Engineer: The target is a DUF721 domain-containing protein from an Acidimicrobiales bacterium.

Target sequence: MTRRRQPYDGPKRIQGGVERVMKHLHAPKVDVVQALFADWEGCVGELIAAHSRPVGVADGTLSIEVDEAAWASELAWMSGELIERISTRLDTNEINEISVKLTR

Starting nanobody: QVQLVESGGGLVQAGGSLRLSCAASGRTSGIDEMGWFRQAPGKEREFVAVVFWDDGSADYAHSVKGRFTISRDNAKNTVYLQMNSLKPEDTAVYYCAVLFLVNGEMSNPYWGQGTQVTVSS

In silico complex, binder last:
Amino acid sequence: MTRRRQPYDGPKRIQGGVERVMKHLHAPKVDVVQALFADWEGCVGELIAAHSRPVGVADGTLSIEVDEAAWASELAWMSGELIERISTRLDTNEINEISVKLTR
Amino acid sequence: QVQLVESGGGLVQAGGSLRLSCAASGRTSGIDEMGWFRQAPGKEREFVAVVFWDDGSADYAHSVKGRFTISRDNAKNTVYLQMNSLKPEDTAVYYCAVLFLVNGEMSNPYWGQGTQVTVSS
């Protein structure tokens, strides 16, 4: 638990949390929760998936549990980037915030 | 909510130094870490440095390590960035930010308004 930030230049796309379009005009609704749980690693990548898991989505907030405090910090700082990755992969605009909880 | 007020920006010649300050007021209970990010014109905002509130340990972006030092004063809820050996590439708006950890839950970042740093060649 000694270091909480990565030596690489951390989140580079923190500027401007995503202003989400509330509606996809003609896209069929996707069960975002099912898709996210079924392919968490595909959504966030192998490294993040090895240290985290999705808990659920409520009121536009994706709740994530992590196994180390350093990962809680990292995911919080890159929350905008994570939202963009997940939204693009699942073709959804239903996730607008991330909540990160440390579990032991 | 928390208010973050940055100060200390300005114009300085290459090789010079500046010290940025950021004071947190309002909500200050539960600060986990505070840090600095910067955004140059036409570029994405990038990480500069962070200090952890419990033990004062710090991390830095590779591009500033050895030249910048982040520190904190818990009594004043203030974070500082000492910037030495400044280069024109360090020119940017510098933003203070904070994360709170309350009941095991890490907050989204809260951002200051930014302070301009300009390094002339």

Analyst: Every structure here, and every gain, loss or lack of change, is a computational estimate rather than a measurement.

Engineer: Numbering sequentially along each chain, what does E33M+G104D do to the nanobody?

Analyst: Predicted affinity is much lower. E33 in CDR1 originally hydrogen-bonds to target S73 and W77 and rests against that tryptophan, while G104 in CDR3 makes a backbone hydrogen bond with target L102. The candidate has no reliable binding pose, and the pair alone cannot tell us which substitution is responsible.

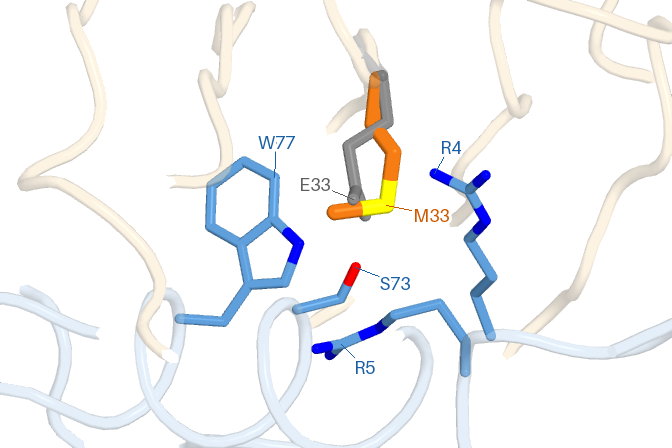
E33M is laid onto the earlier pose, with the old side chain gray, the new one orange, and target R4, R5, S73 and W77 blue. Dashes in these pictures mark polar contacts in a single prediction; the discussion ignores those that don't recur across predictions.

Engineer: What about F52E in CDR2?

Analyst: It is computed to be unfavorable. F52 lies against target R4 and R5, and with glutamate the binder's placement becomes uncertain. A negative charge might seem suited to arginines, but their flat guanidinium groups also stack well on aromatic rings, which may matter more here.

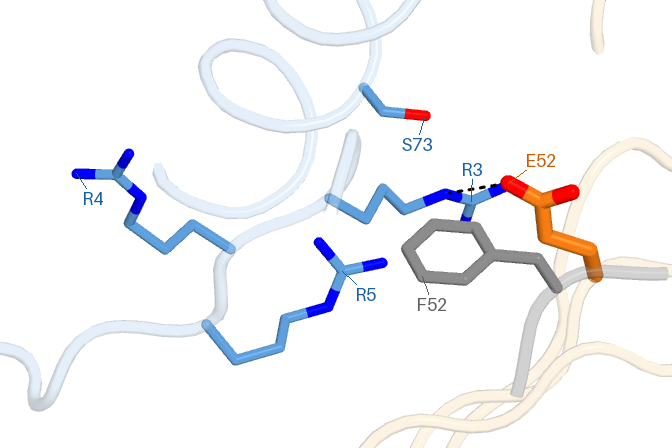
F52E is shown with target R3, R4, R5 and S73.

Engineer: How does E33N compare with the starting design?

Analyst: The predicted effect is strongly negative, and no dependable pose emerges. Asparagine can form hydrogen bonds, but it is shorter than glutamate and uncharged, so it probably cannot reproduce the bonds to target S73 and W77.

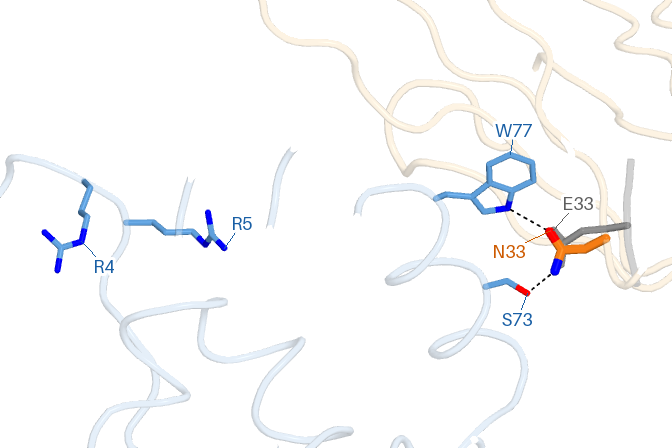
E33N is shown with target R4, R5, S73 and W77.

Engineer: And E105A in CDR3?

Analyst: Predicted affinity is much higher, making this the best design so far. E105 hydrogen-bonds to target S99, whereas alanine only grazes S99 and V100. Binder N108 gives up its hydrogen bond to target S79 and settles against target E97, and binder G104 loses its backbone bond to target L102. These contacts do not readily explain the gain. Perhaps the loop fits better without a charged group that must shed water to bind.

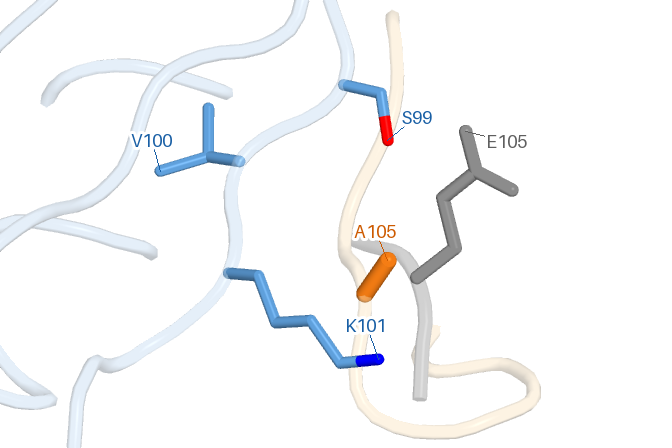
E105A is shown with target S99, V100 and K101.

Engineer: With E105A carried forward, what does G35E do?

Analyst: It is computed to be highly unfavorable. G35 in CDR1 is just within reach of target W77, and the glutamate candidate cannot be placed with confidence. Having no side chain, glycine likely leaves room that a long, charged residue would crowd.

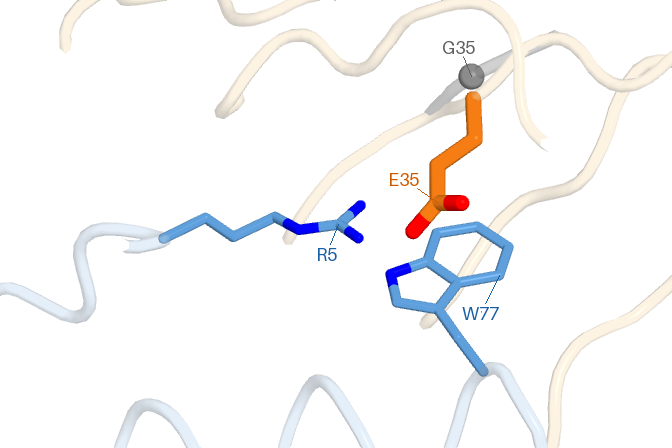
G35E is laid onto the earlier pose, with target R5 and W77.

Engineer: How does D32S+P109Q fare?

Analyst: Its predicted affinity is far lower. Binder D32 has no consistent target contact at this stage, while P109 in CDR3 sits against target A76 and W77. The candidate has no convincing pose. Trading a rigid, nonpolar ring for a flexible amide is a plausible cause, although D32S could contribute.

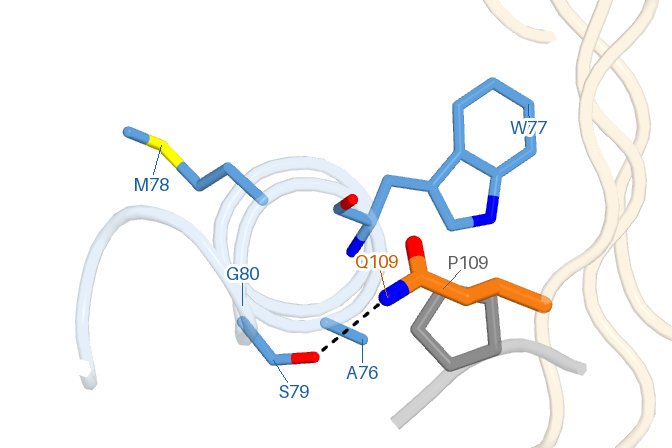
P109Q is shown with target A76, W77, M78, S79 and G80.

Engineer: What happens with L99I in CDR3?

Analyst: The predicted effect is large and negative. Isoleucine keeps leucine's contacts with target A76 and W77. Elsewhere, binder M106 gains contact with target A76, and binder F52 loses target R4. That hardly accounts for so large a drop. Isoleucine branches closer to the backbone, so it may meet the same neighbors with a poorer fit.

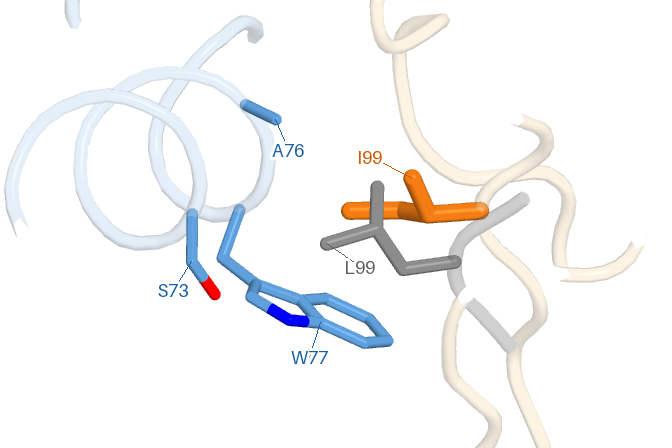
L99I is shown with target S73, A76 and W77.

Engineer: And L101Y, in the same loop?

Analyst: That is computed to be very unfavorable. Binder L101 has no steady partner on the target, whereas tyrosine reaches target R3. The pose shifts, however, with binder F47 and V50 coming away from target R5, and binder F52 from target R4. The larger ring seems to make its contact at the expense of existing ones.

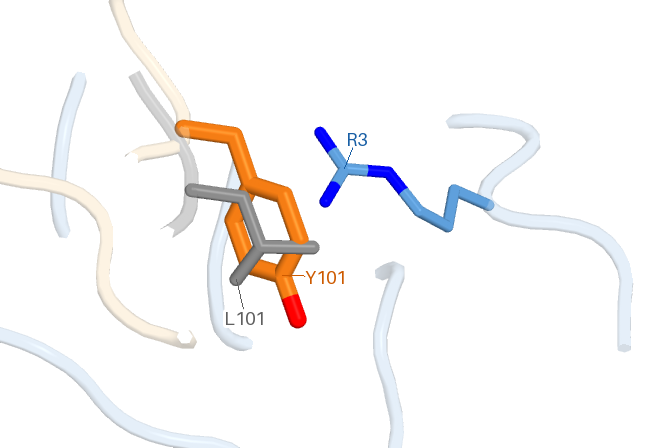
L101Y is shown with target R3.

Engineer: What does E33M do without G104D?

Analyst: Predicted affinity is much lower than for the best design so far, and the pose is unresolved. Methionine has roughly glutamate's reach but lacks the carboxylate that accepts hydrogen bonds from target S73 and W77. Length and nonpolar contact appear insufficient here.

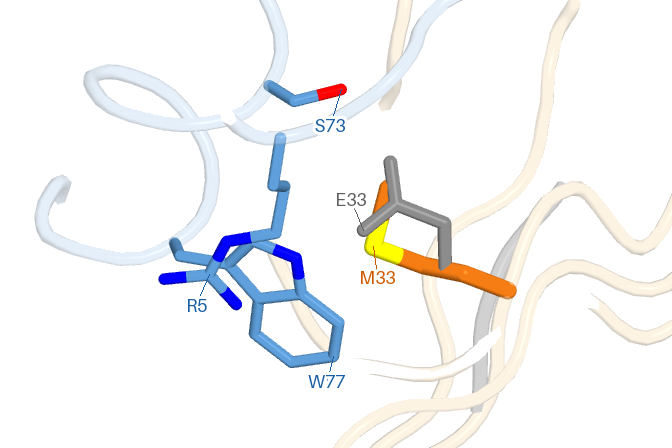
E33M is laid onto the earlier pose, with target R5, S73 and W77.

Engineer: And E33R?

Analyst: The predicted effect is again strongly negative, with no trustworthy pose. Arginine reverses the charge and offers hydrogen-bond donors where glutamate offers acceptors. Together with methionine and asparagine, it suggests that target S73 and W77 favor an acceptor with glutamate's reach, and perhaps its charge.

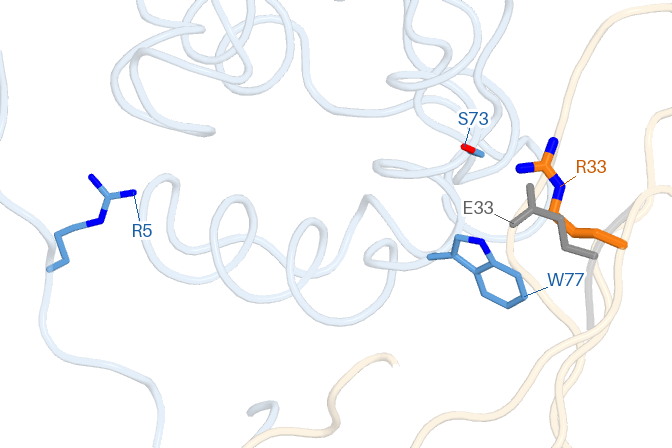
E33R is shown with target R5, S73 and W77.

Engineer: What comes of A97L+L99V in CDR3?

Analyst: The pair is computed to be unfavorable. Beforehand, both binder residues touch target W77, and L99 also meets target A76. The candidate adopts a different pose, with its L97 against target M22 and V30 and its V99 against target M22. Redistributing bulk may spoil the surface that receives W77, but neither substitution is isolated.

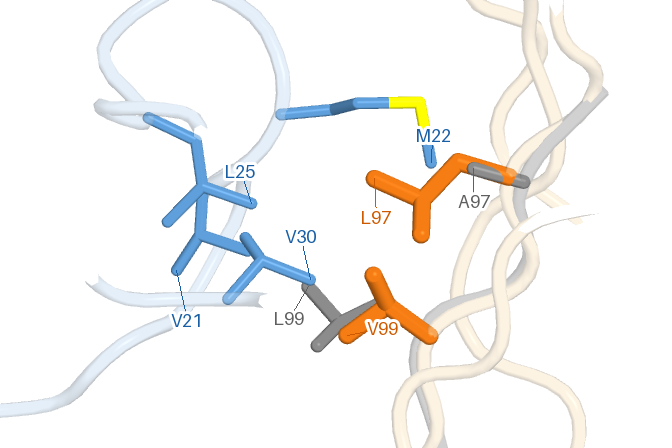
A97L+L99V is shown with target V21, M22, L25 and V30, the old binder laid onto the new pose.

Engineer: How about D55Q+S107G?

Analyst: The predicted effect is positive, so both join E105A in the best design so far. In CDR2, position 55 exchanges a faint contact with target R4 for faint ones with M1, T2 and R3. In CDR3, position 107 still skims target A76 and I98 but no longer S99. Binder M106 gains contact with target A76, while binder F52 loses target R5. Glycine might let its neighbor settle closer, though the credit cannot be assigned to either substitution.

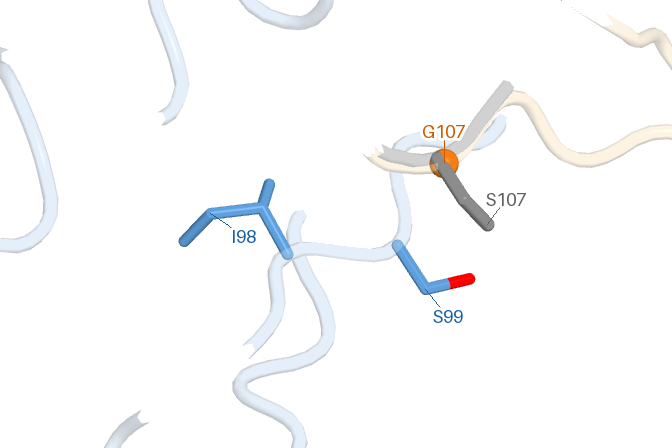
S107G is shown with target I98 and S99.

Engineer: From there, what does G107V do?

Analyst: Predicted affinity is lower. Valine brushes target A76 and I98 as glycine does, and S99 as well, but binder M106 loses its contact with target A76. That contact accompanies glycine in both comparisons at position 107, suggesting that a small, flexible residue helps seat the loop.

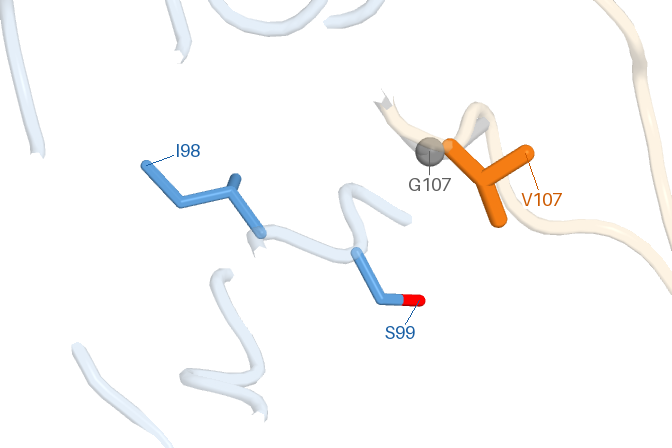
G107V is shown with target I98 and S99.

Engineer: What is the outcome for D32K+G104A?

Analyst: It is computed to be strongly unfavorable. In the best design so far, D32 now forms a salt bridge with target R3, and G104 lightly touches target V100, K101 and L102. The candidate has no well-defined pose. Lysine could repel R3, and alanine could restrict the loop's backbone, but their effects cannot be separated.

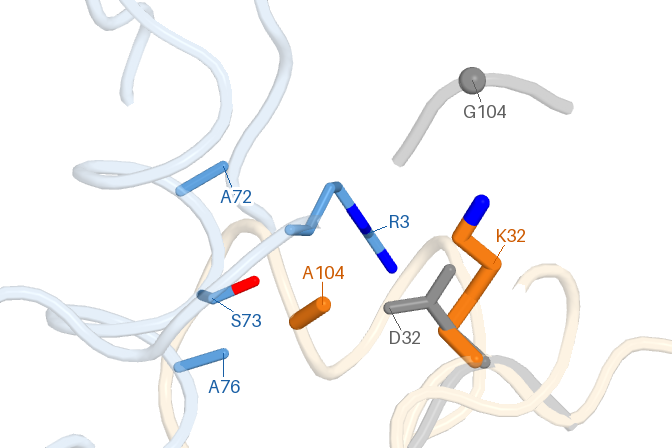
D32K+G104A is laid onto the earlier pose, with target R3, A72, S73 and A76.

Engineer: And M106L?

Analyst: Predicted affinity is higher, and the substitution is carried forward. Methionine lies against A72, S73 and A76 on a target helix, while its backbone hydrogen-bonds to V100 on a target strand. Leucine keeps both alanine contacts and the backbone bond, dropping S73. Its compact, less flexible side chain may suit this small nonpolar patch better.

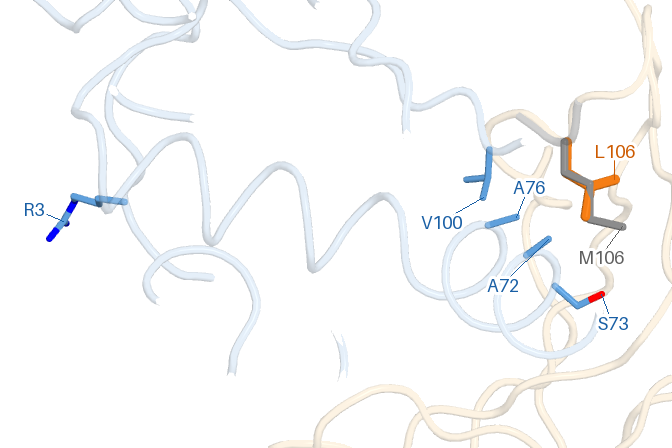
M106L is shown with target R3, A72, S73, A76 and V100.

Engineer: How does F52H+L106M compare with that?

Analyst: The predicted effect is negative. By now binder F52 only grazes target S73, and histidine finds no lasting contact. Methionine at 106 regains target S73, while binder E33 loses its hydrogen bond to that serine. Undoing M106L probably explains at least part of the decline, leaving histidine's share unknown.

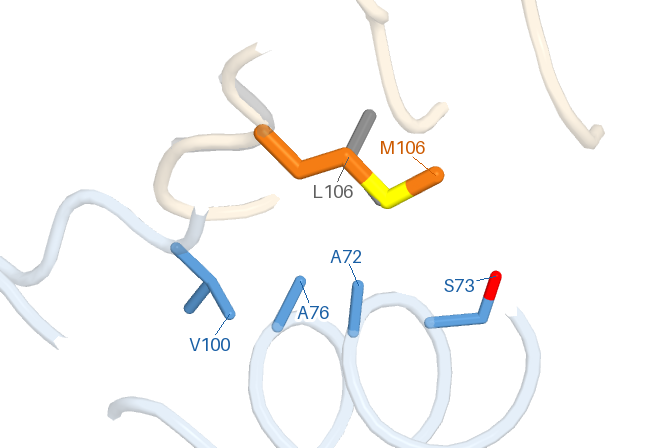
L106M is shown with target A72, S73, A76 and V100.

Engineer: What about G104D by itself?

Analyst: Predicted affinity is essentially unchanged, so glycine stays. Either residue makes only glancing contact with target V100 and K101, and aspartate forms no salt bridge with the lysine. This points to E33M as the problem in E33M+G104D, although that pair belongs to the starting design, where G104 still has its backbone bond.

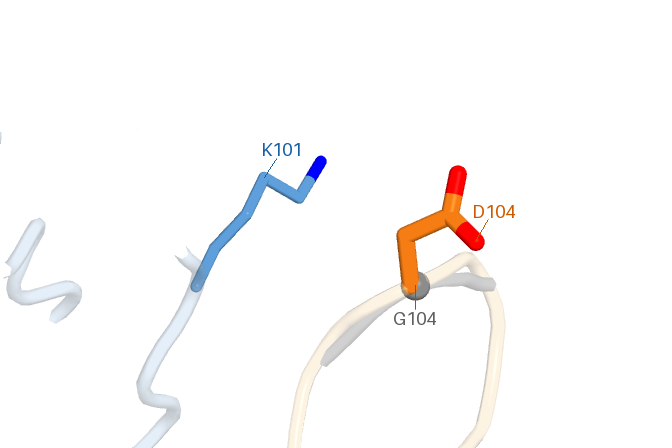
G104D is shown with target K101.

Engineer: What does P109F do?

Analyst: It is computed to be unfavorable by a wide margin. Proline fits against target A76 and W77, and phenylalanine leaves the binder without a credible pose. Hydrophobicity alone seems insufficient, so proline's compact shape or backbone constraint may be what counts. That also fits the candidate containing P109Q.

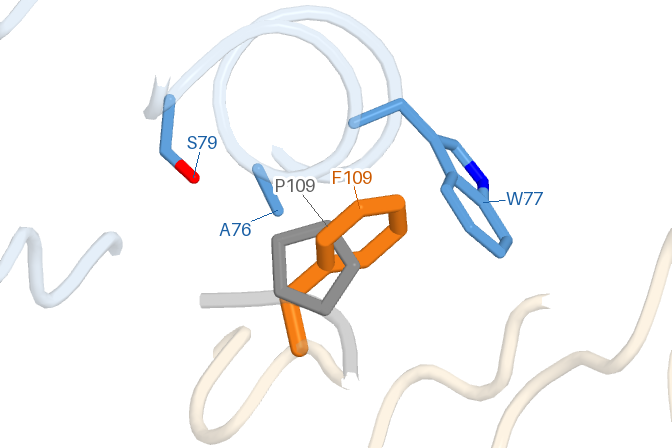
P109F is laid onto the earlier pose, with target A76, W77 and S79.

Engineer: And V98F+L106Q?

Analyst: Predicted affinity is far lower. Binder position 98 has only marginal contact with target W77 before and after. Glutamine at 106 keeps the backbone bond to target V100 and adds a hydrogen bond to the backbone of target S73, but loses leucine's packing against A72 and A76. The polar bond may not repay that loss, though the bulk of F98 could also disturb the binder.

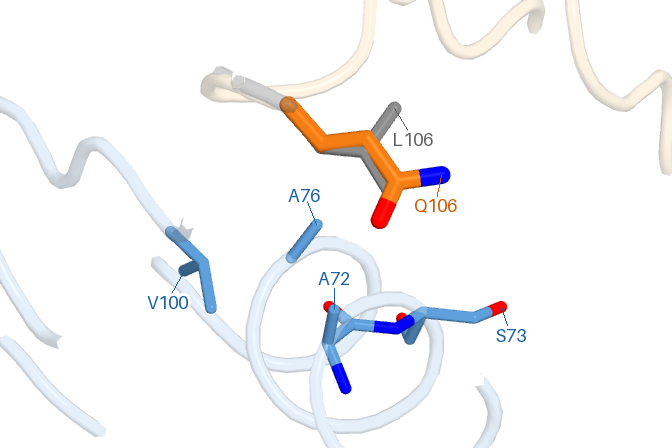
L106Q is shown with target A72, S73, A76 and V100.

Engineer: Which design is best overall?

Analyst: The one carrying D55Q+E105A+M106L+S107G. Its predicted affinity is much higher than the starting design's, and its interface is modelled with confidence.

Final nanobody: QVQLVESGGGLVQAGGSLRLSCAASGRTSGIDEMGWFRQAPGKEREFVAVVFWDQGSADYAHSVKGRFTISRDNAKNTVYLQMNSLKPEDTAVYYCAVLFLVNGALGNPYWGQGTQVTVSS

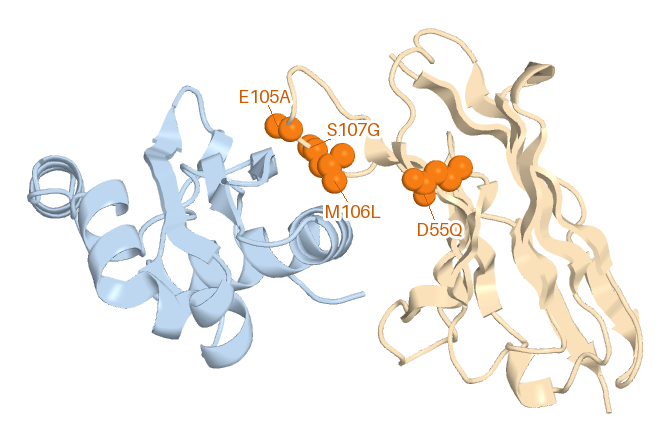
The whole final complex is shown with the target pale blue, the binder pale orange, and side chains that differ from the start as orange spheres.

Engineer: What does this target want from a binder?

Analyst: The predictions favor a closely fitted surface around target W77, built from binder E33, F37, V50, A97, L99 and P109, with the last two also covering target A76. They prefer glutamate at 33 for its hydrogen bonds to target S73 and W77, leucine at 99 and proline at 109. CDR3 also engages the target's strand. Binder L106 bonds to the backbone of target V100 while its nonpolar side chain covers A72 and A76, and binder N108 rests against target E97 and bonds to the backbone of I98. Beside these, small residues are favored, with alanine over glutamate at binder position 105 and glycine over valine at 107.

The predictions argue against glutamate at binder positions 35 and 52, tyrosine at 101, phenylalanine at 109, and replacing E33 or L99, even with a residue of similar size. They favor preserving the fit around target W77 and A76 over adding bulk or hydrogen bonds for their own sake.